Biochemist: The target is an ArsR family transcriptional regulator from Actinomycetes: MTVPQILPPVGLSGCCSLGSGPLTEADAERYAGLFKVLADPTRLQILSRLAAGGCGPATVGELTELVGISQPTVSHHLKKLTDAGLLDRRRDGRSVTHTVRPEIFAQLRTVLEMG

The starting minibinder is: HPPSFLAMLDELADRAERFVERLIEIARRNRGRSSPRSRRLNRALSRLAARFSEFSEFWRRARRQ

In silico complex, binder last:
């Protein structure tokens, strides 16, 4: 398999729709909530650093050095990203690490493939 | 070749930006309708468009750093 398990673009099957069907109020609210988590300059800075460094695993301390803001602030944003399903938090021995979950981002890209 | 995650986020931001204009146009057409259902949909579309626009802008800013 030369491509990660990325779901095929759902929007290619629909005309003028978001996702797999006509844009509903519920869909709009769901995606607005997800993109509210993504629409934060600090959280995107963290994601940019993770992406440049191979998508993890990374500790809070490592990301704090890369981003240059306080460790409690980095930890807060990592929790927001993890709770939204965008990162995977794992305990690795005595360390806690975070890894990007690329499949959710691929799903979001697919939802937005409407031409 | 799996796409790099960085490239995938770049593409997501591009798609979100392009979709903002579509969402705005849909919302404008719905303003001609007065039903409560149409008004709720229009507000949800406006919120979604705002989040897409913010995400696209903030991602490009983060990329430059």
């Amino acid at each position: 398999m030369t491509v990660p398990q990325i779901l095929p673009p759902v929007g290619l099957s629909g005309c003028c729709s978001l996702g797999s069907g006509p844009l509903t109020e519920a869909d709009a609210e769901r995606y607005a909530g997800l993109f509210k988590v993504l629409a934060d300059p600090t959280r995107l800075q963290i994601l940019s650093r993770l992406a440049a460094g191979g998508c993890g695993p990374a500790t809070v301390g490592e990301l704090t050095e890369l981003v240059g803001i306080s460790q409690p602030t980095v930890s807060h944003h990592l929790k927001k990203l993890t709770d939204a399903g965008l990162l995977d938090r794992r305990r690795d021995g005595r360390s806690v690490t975070h890894t990007v979950r690329p499949e959710i981002f691929a799903q979001l890209r697919t939802v937005l493939e409407m031409g | 070749h799996p796409p790099s995650f960085l490239a995938m986020l770049d593409e997501l931001a591009d798609r979100a930006e392009r979709f903002v204009e579509r969402l705005i146009e849909i919302a404008r057409r719905n303003r001609g309708r007065s039903s409560p259902r149409s008004r709720r949909l229009n507000r949800a579309l406006s919120r979604l468009a705002a989040r897409f626009s913010e995400f696209s802008e903030f991602w490009r800013r983060a990329r430059r750093q």

Structural biologist: All structures and binding outcomes here are predictions, with no experimental support.

Biochemist: Is binding impaired by the binder mutation W59F?

Structural biologist: Yes, severely, by prediction. W59, on helix 2, rests against target L44 and S48, but the mutant cannot be placed reliably. The smaller ring may cover that patch too poorly.

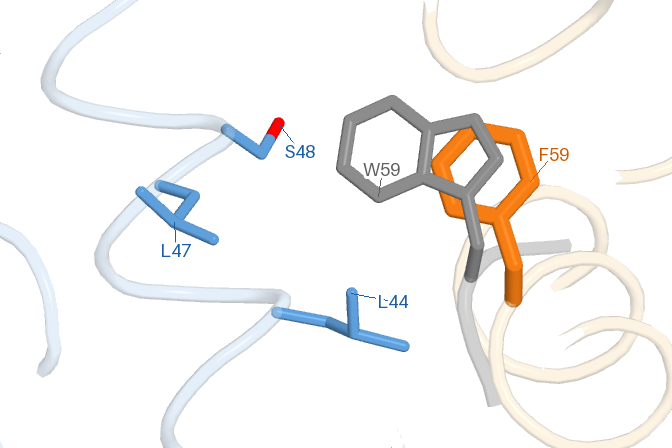
W59F by target L44, L47 and S48, with the old side chain gray, the new orange and target residues blue. Throughout, dashed lines are the polar contacts of just the one model drawn; the text goes by what most predictions agree on, which may be fewer bonds.

Biochemist: Is R40Q enhancing, neutral or detrimental for affinity?

Structural biologist: Strongly detrimental, as modelled. R40, on helix 2, forms a salt bridge with target E25. Neutral glutamine cannot, which may explain why no convincing complex emerges.

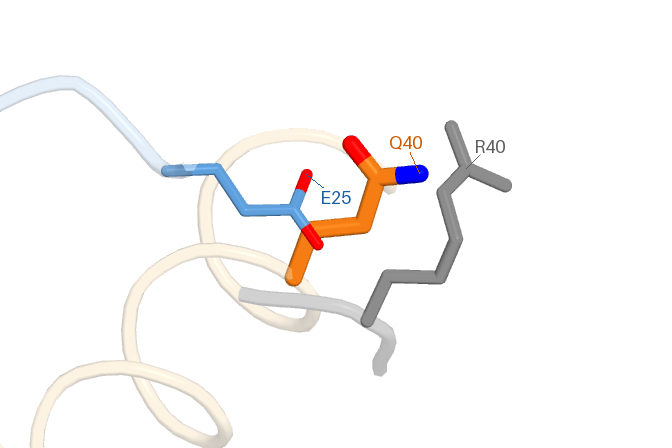
R40Q beside target E25.

Biochemist: Is R15E tolerated without loss of affinity?

Structural biologist: No, predicted affinity falls sharply. R15, on helix 1, hydrogen-bonds to the backbone of target R109, despite their like charges, and touches L112 and E113. The mutant's placement is uncertain, but glutamate cannot donate that bond and may repel E113.

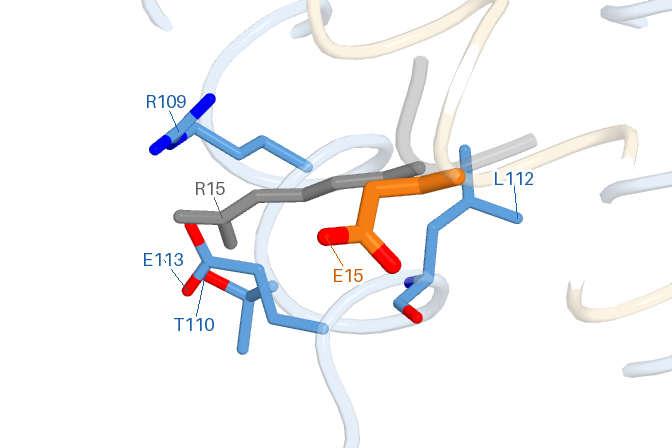
R15E near target R109, L112 and E113.

Biochemist: What happens to binding with F52P?

Structural biologist: Predicted binding drops greatly. F52 nestles against target F35 and L112. Proline removes the aromatic ring and probably disrupts helix 2, and no dependable pose remains.

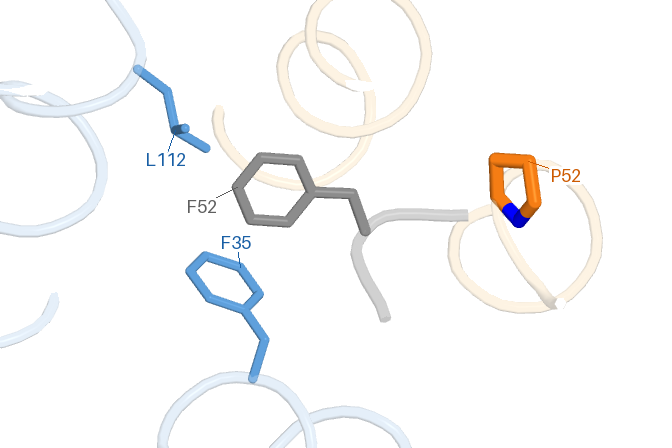
F52P laid onto the earlier pose, with target F35 and L112.

Biochemist: Does the R51F mutant bind less or more avidly than the working design?

Structural biologist: Far less avidly, by prediction. R51, on helix 2, lies against target A32, F35 and K36. Phenylalanine removes a positive charge near K36, yet yields no trustworthy pose. The contacts don't explain this.

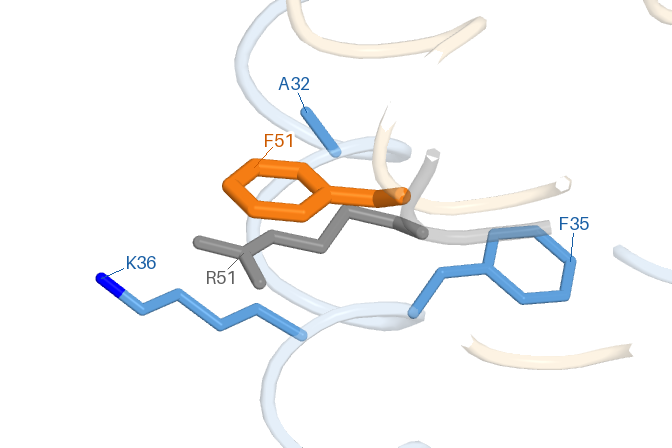
R51F near target A32, F35 and K36.

Biochemist: Does R15M strengthen the binder's hold?

Structural biologist: No, modelled binding weakens, and the pose is uncertain. Methionine is long and flexible, but lacks arginine's hydrogen bond donors, which probably matter at the target backbone.

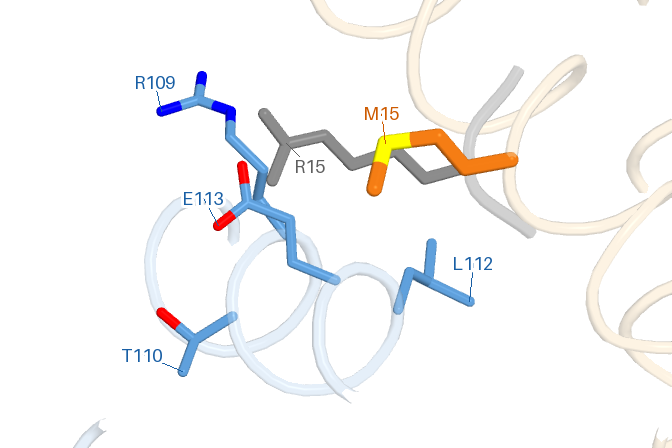
R15M near target R109, L112 and E113.

Biochemist: Is binding impaired by R15I?

Structural biologist: Yes, predicted binding suffers, again without a reliable placement. Isoleucine cannot make that hydrogen bond either, suggesting that hydrophobic contact alone is insufficient here.

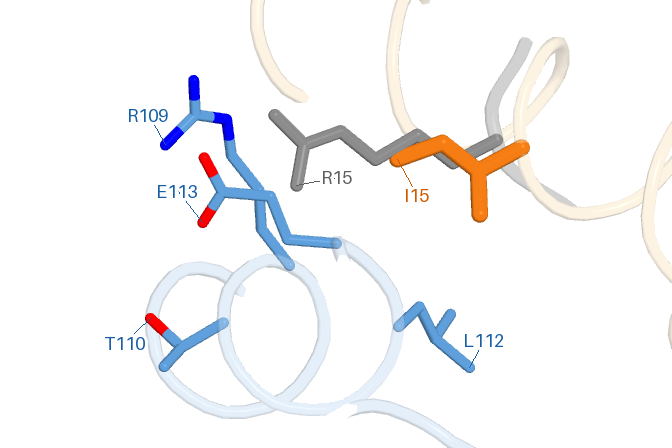
R15I near target R109, L112 and E113.

Biochemist: How would you classify F55I's effect on affinity?

Structural biologist: Highly detrimental, as computed. F55, on helix 2, sits among target F35, L38, A39 and L44. The mutant has no clear pose; shorter, branched isoleucine may underfill that hydrophobic site.

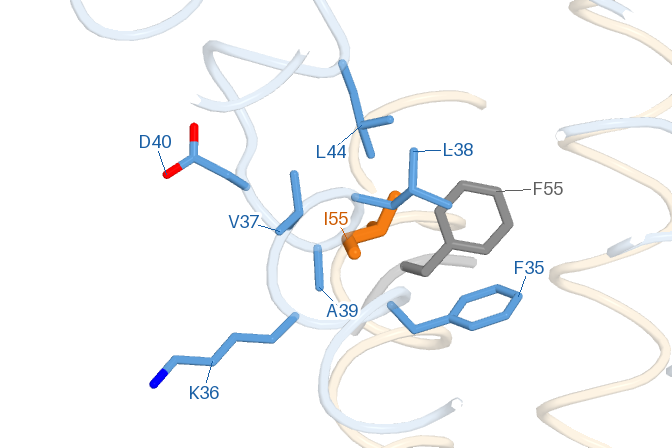
F55I laid onto the earlier pose, with target F35, L38, A39 and L44.

Biochemist: Is M8L tolerated without loss of affinity?

Structural biologist: Yes, and predicted affinity improves greatly, so this becomes the working design. M8, on helix 1, touches target P102, F105 and A106; leucine keeps only F105. But the binder shifts, bringing its F5 against target I104 and L108 and its E11 against target L112, while helix 2 sheds some contacts. Leucine's shape may allow better overall seating.

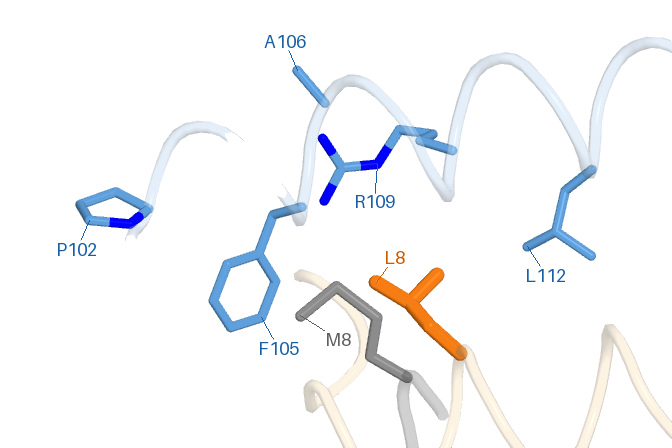
M8L near target P102, F105 and A106.

Biochemist: If I introduce R22N, what happens to binding?

Structural biologist: It is expected to decrease. In the working design, R22 on helix 1 hydrogen-bonds to the backbones of target S17 and M114 and touches L18. Asparagine makes no lasting contact, probably for lack of reach.

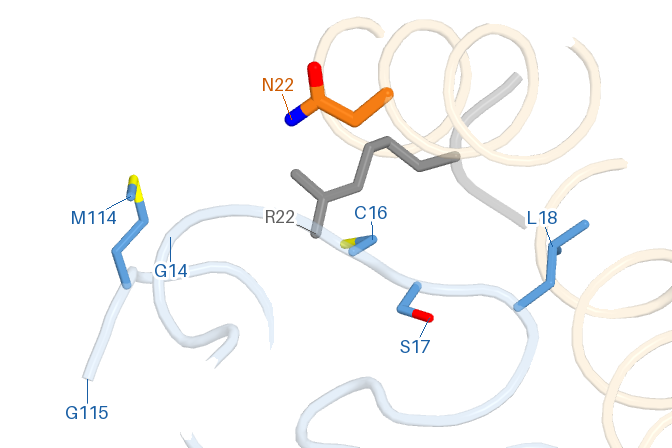
R22N near target S17, L18 and M114.

Biochemist: Does the R15W mutant bind less or more avidly?

Structural biologist: Much less avidly, as modelled. R15 now hydrogen-bonds to the backbone of target L112. Tryptophan touches L112 and E113 without that bond, and binder F5 loses target I104 and L108. Every replacement here points to a need for arginine's backbone bond.

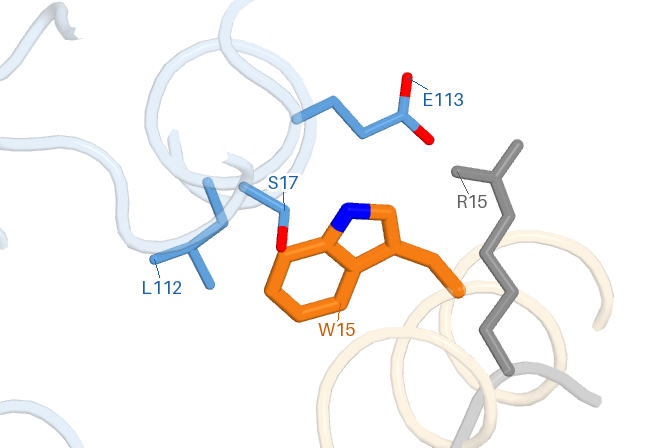
R15W near target S17, L112 and E113.

Biochemist: Does L8V strengthen the hold on the target?

Structural biologist: No, predicted binding gets far weaker. Leucine presses against target F105, whereas valine only grazes F105 and R109, and binder F5 loses target I104. Valine is probably too short, and it suits helices less well.

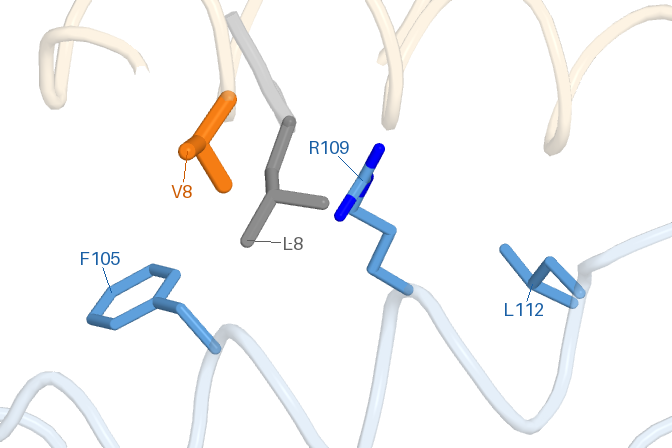
L8V near target F105, R109 and L112.

Biochemist: Is binding impaired by L9P?

Structural biologist: Yes, heavily, by prediction, leaving no credible pose. L9 only brushes target L47 and L108, so distortion of helix 1 by proline is a likelier cause than lost packing.

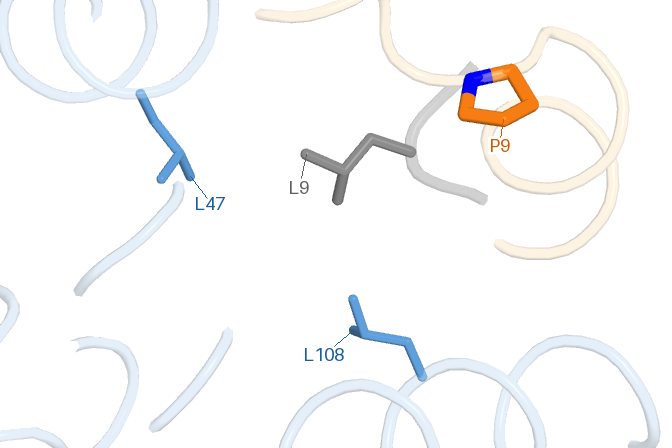
L9P laid onto the earlier pose, with target L47 and L108.

Biochemist: Is F5M enhancing, neutral or detrimental?

Structural biologist: About neutral, as computed, so F5 stays. On helix 1, methionine keeps phenylalanine's contacts with target L47, A51, V100, F105 and L108, though not C55 or I104. A flexible hydrophobic chain apparently fills this pocket adequately.

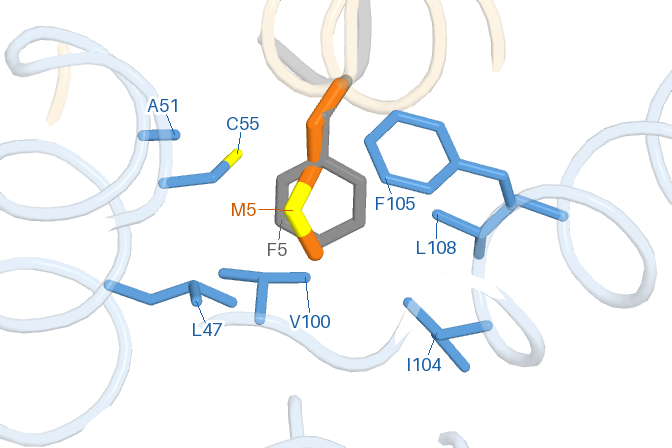
F5M among target L47, A51, V100, F105 and L108.

Biochemist: Is R51Y tolerated without loss of affinity?

Structural biologist: Yes, predicted affinity even improves, and Y51 joins L8 in the working design. Tyrosine keeps target F35 and K36, adds A32 and A39, and removes the like charge beside K36. Broader packing and less repulsion may help, but R51F could have offered both. That mutant lacks M8L as well as the hydroxyl, so either difference could matter.

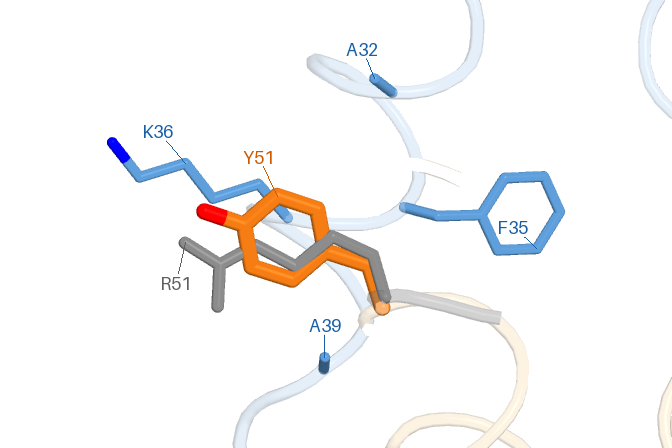
R51Y near target A32, F35, K36 and A39.

Biochemist: What happens to binding with R40F?

Structural biologist: Modelled binding falls steeply. Phenylalanine still touches target E25, but the salt bridge disappears, the binder shifts, and its F5 loses target L47 and L108. As with R40Q, the charge seems to matter.

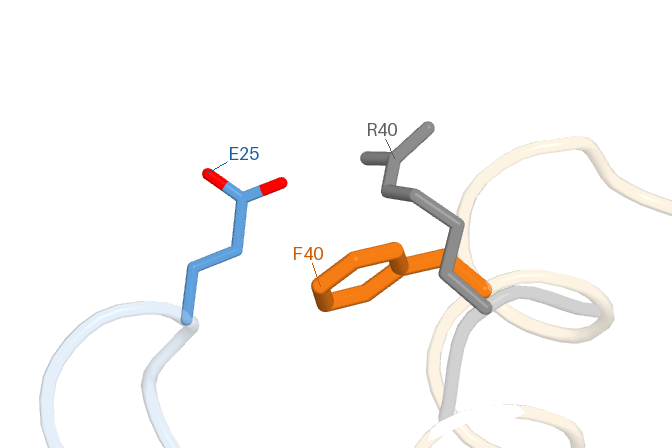
R40F beside target E25, with the old binder laid onto the new pose.

Biochemist: Does the L45R mutant bind less or more avidly than the working design?

Structural biologist: Far less avidly, by prediction. L45, on helix 2, leans on target loop residue L23. Arginine merely skims G21 and L23, and binder F5 again loses target L47 and L108. A charged group probably suits this hydrophobic spot poorly.

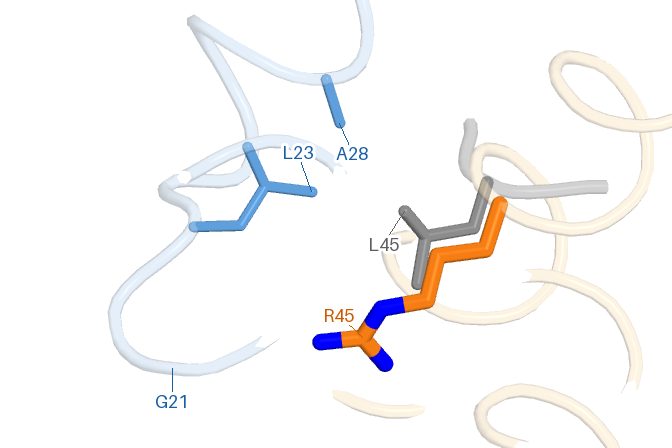
L45R near target G21, L23 and A28.

Biochemist: Which design comes out best overall?

Structural biologist: The one carrying M8L and R51Y, with a confidently modelled interface and far better predicted binding than the start: HPPSFLALLDELADRAERFVERLIEIARRNRGRSSPRSRRLNRALSRLAAYFSEFSEFWRRARRQ

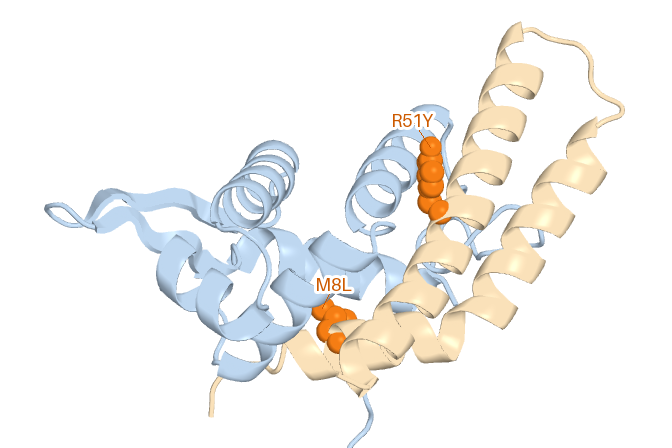
The final complex, target pale blue and binder pale orange, with the M8L and R51Y side chains as orange spheres.

Biochemist: What does this target want from a binder?

Structural biologist: The predictions favor hydrophobic packing from both helices. Helix 1 does best with phenylalanine or methionine at 5 and leucine at 8, against the target's F105 region. Helix 2 does best with leucine at 45 beside target L23, and with aromatic Y51, F52, F55 and W59 along the surface around target F35 and L44.

They also favor binder arginines at 15 and 22 to reach the target backbone, and at 40 to pair with target E25. They argue against replacing those arginines, shrinking the side chains at 8, 55 or 59, putting arginine at 45, or introducing proline within either helix.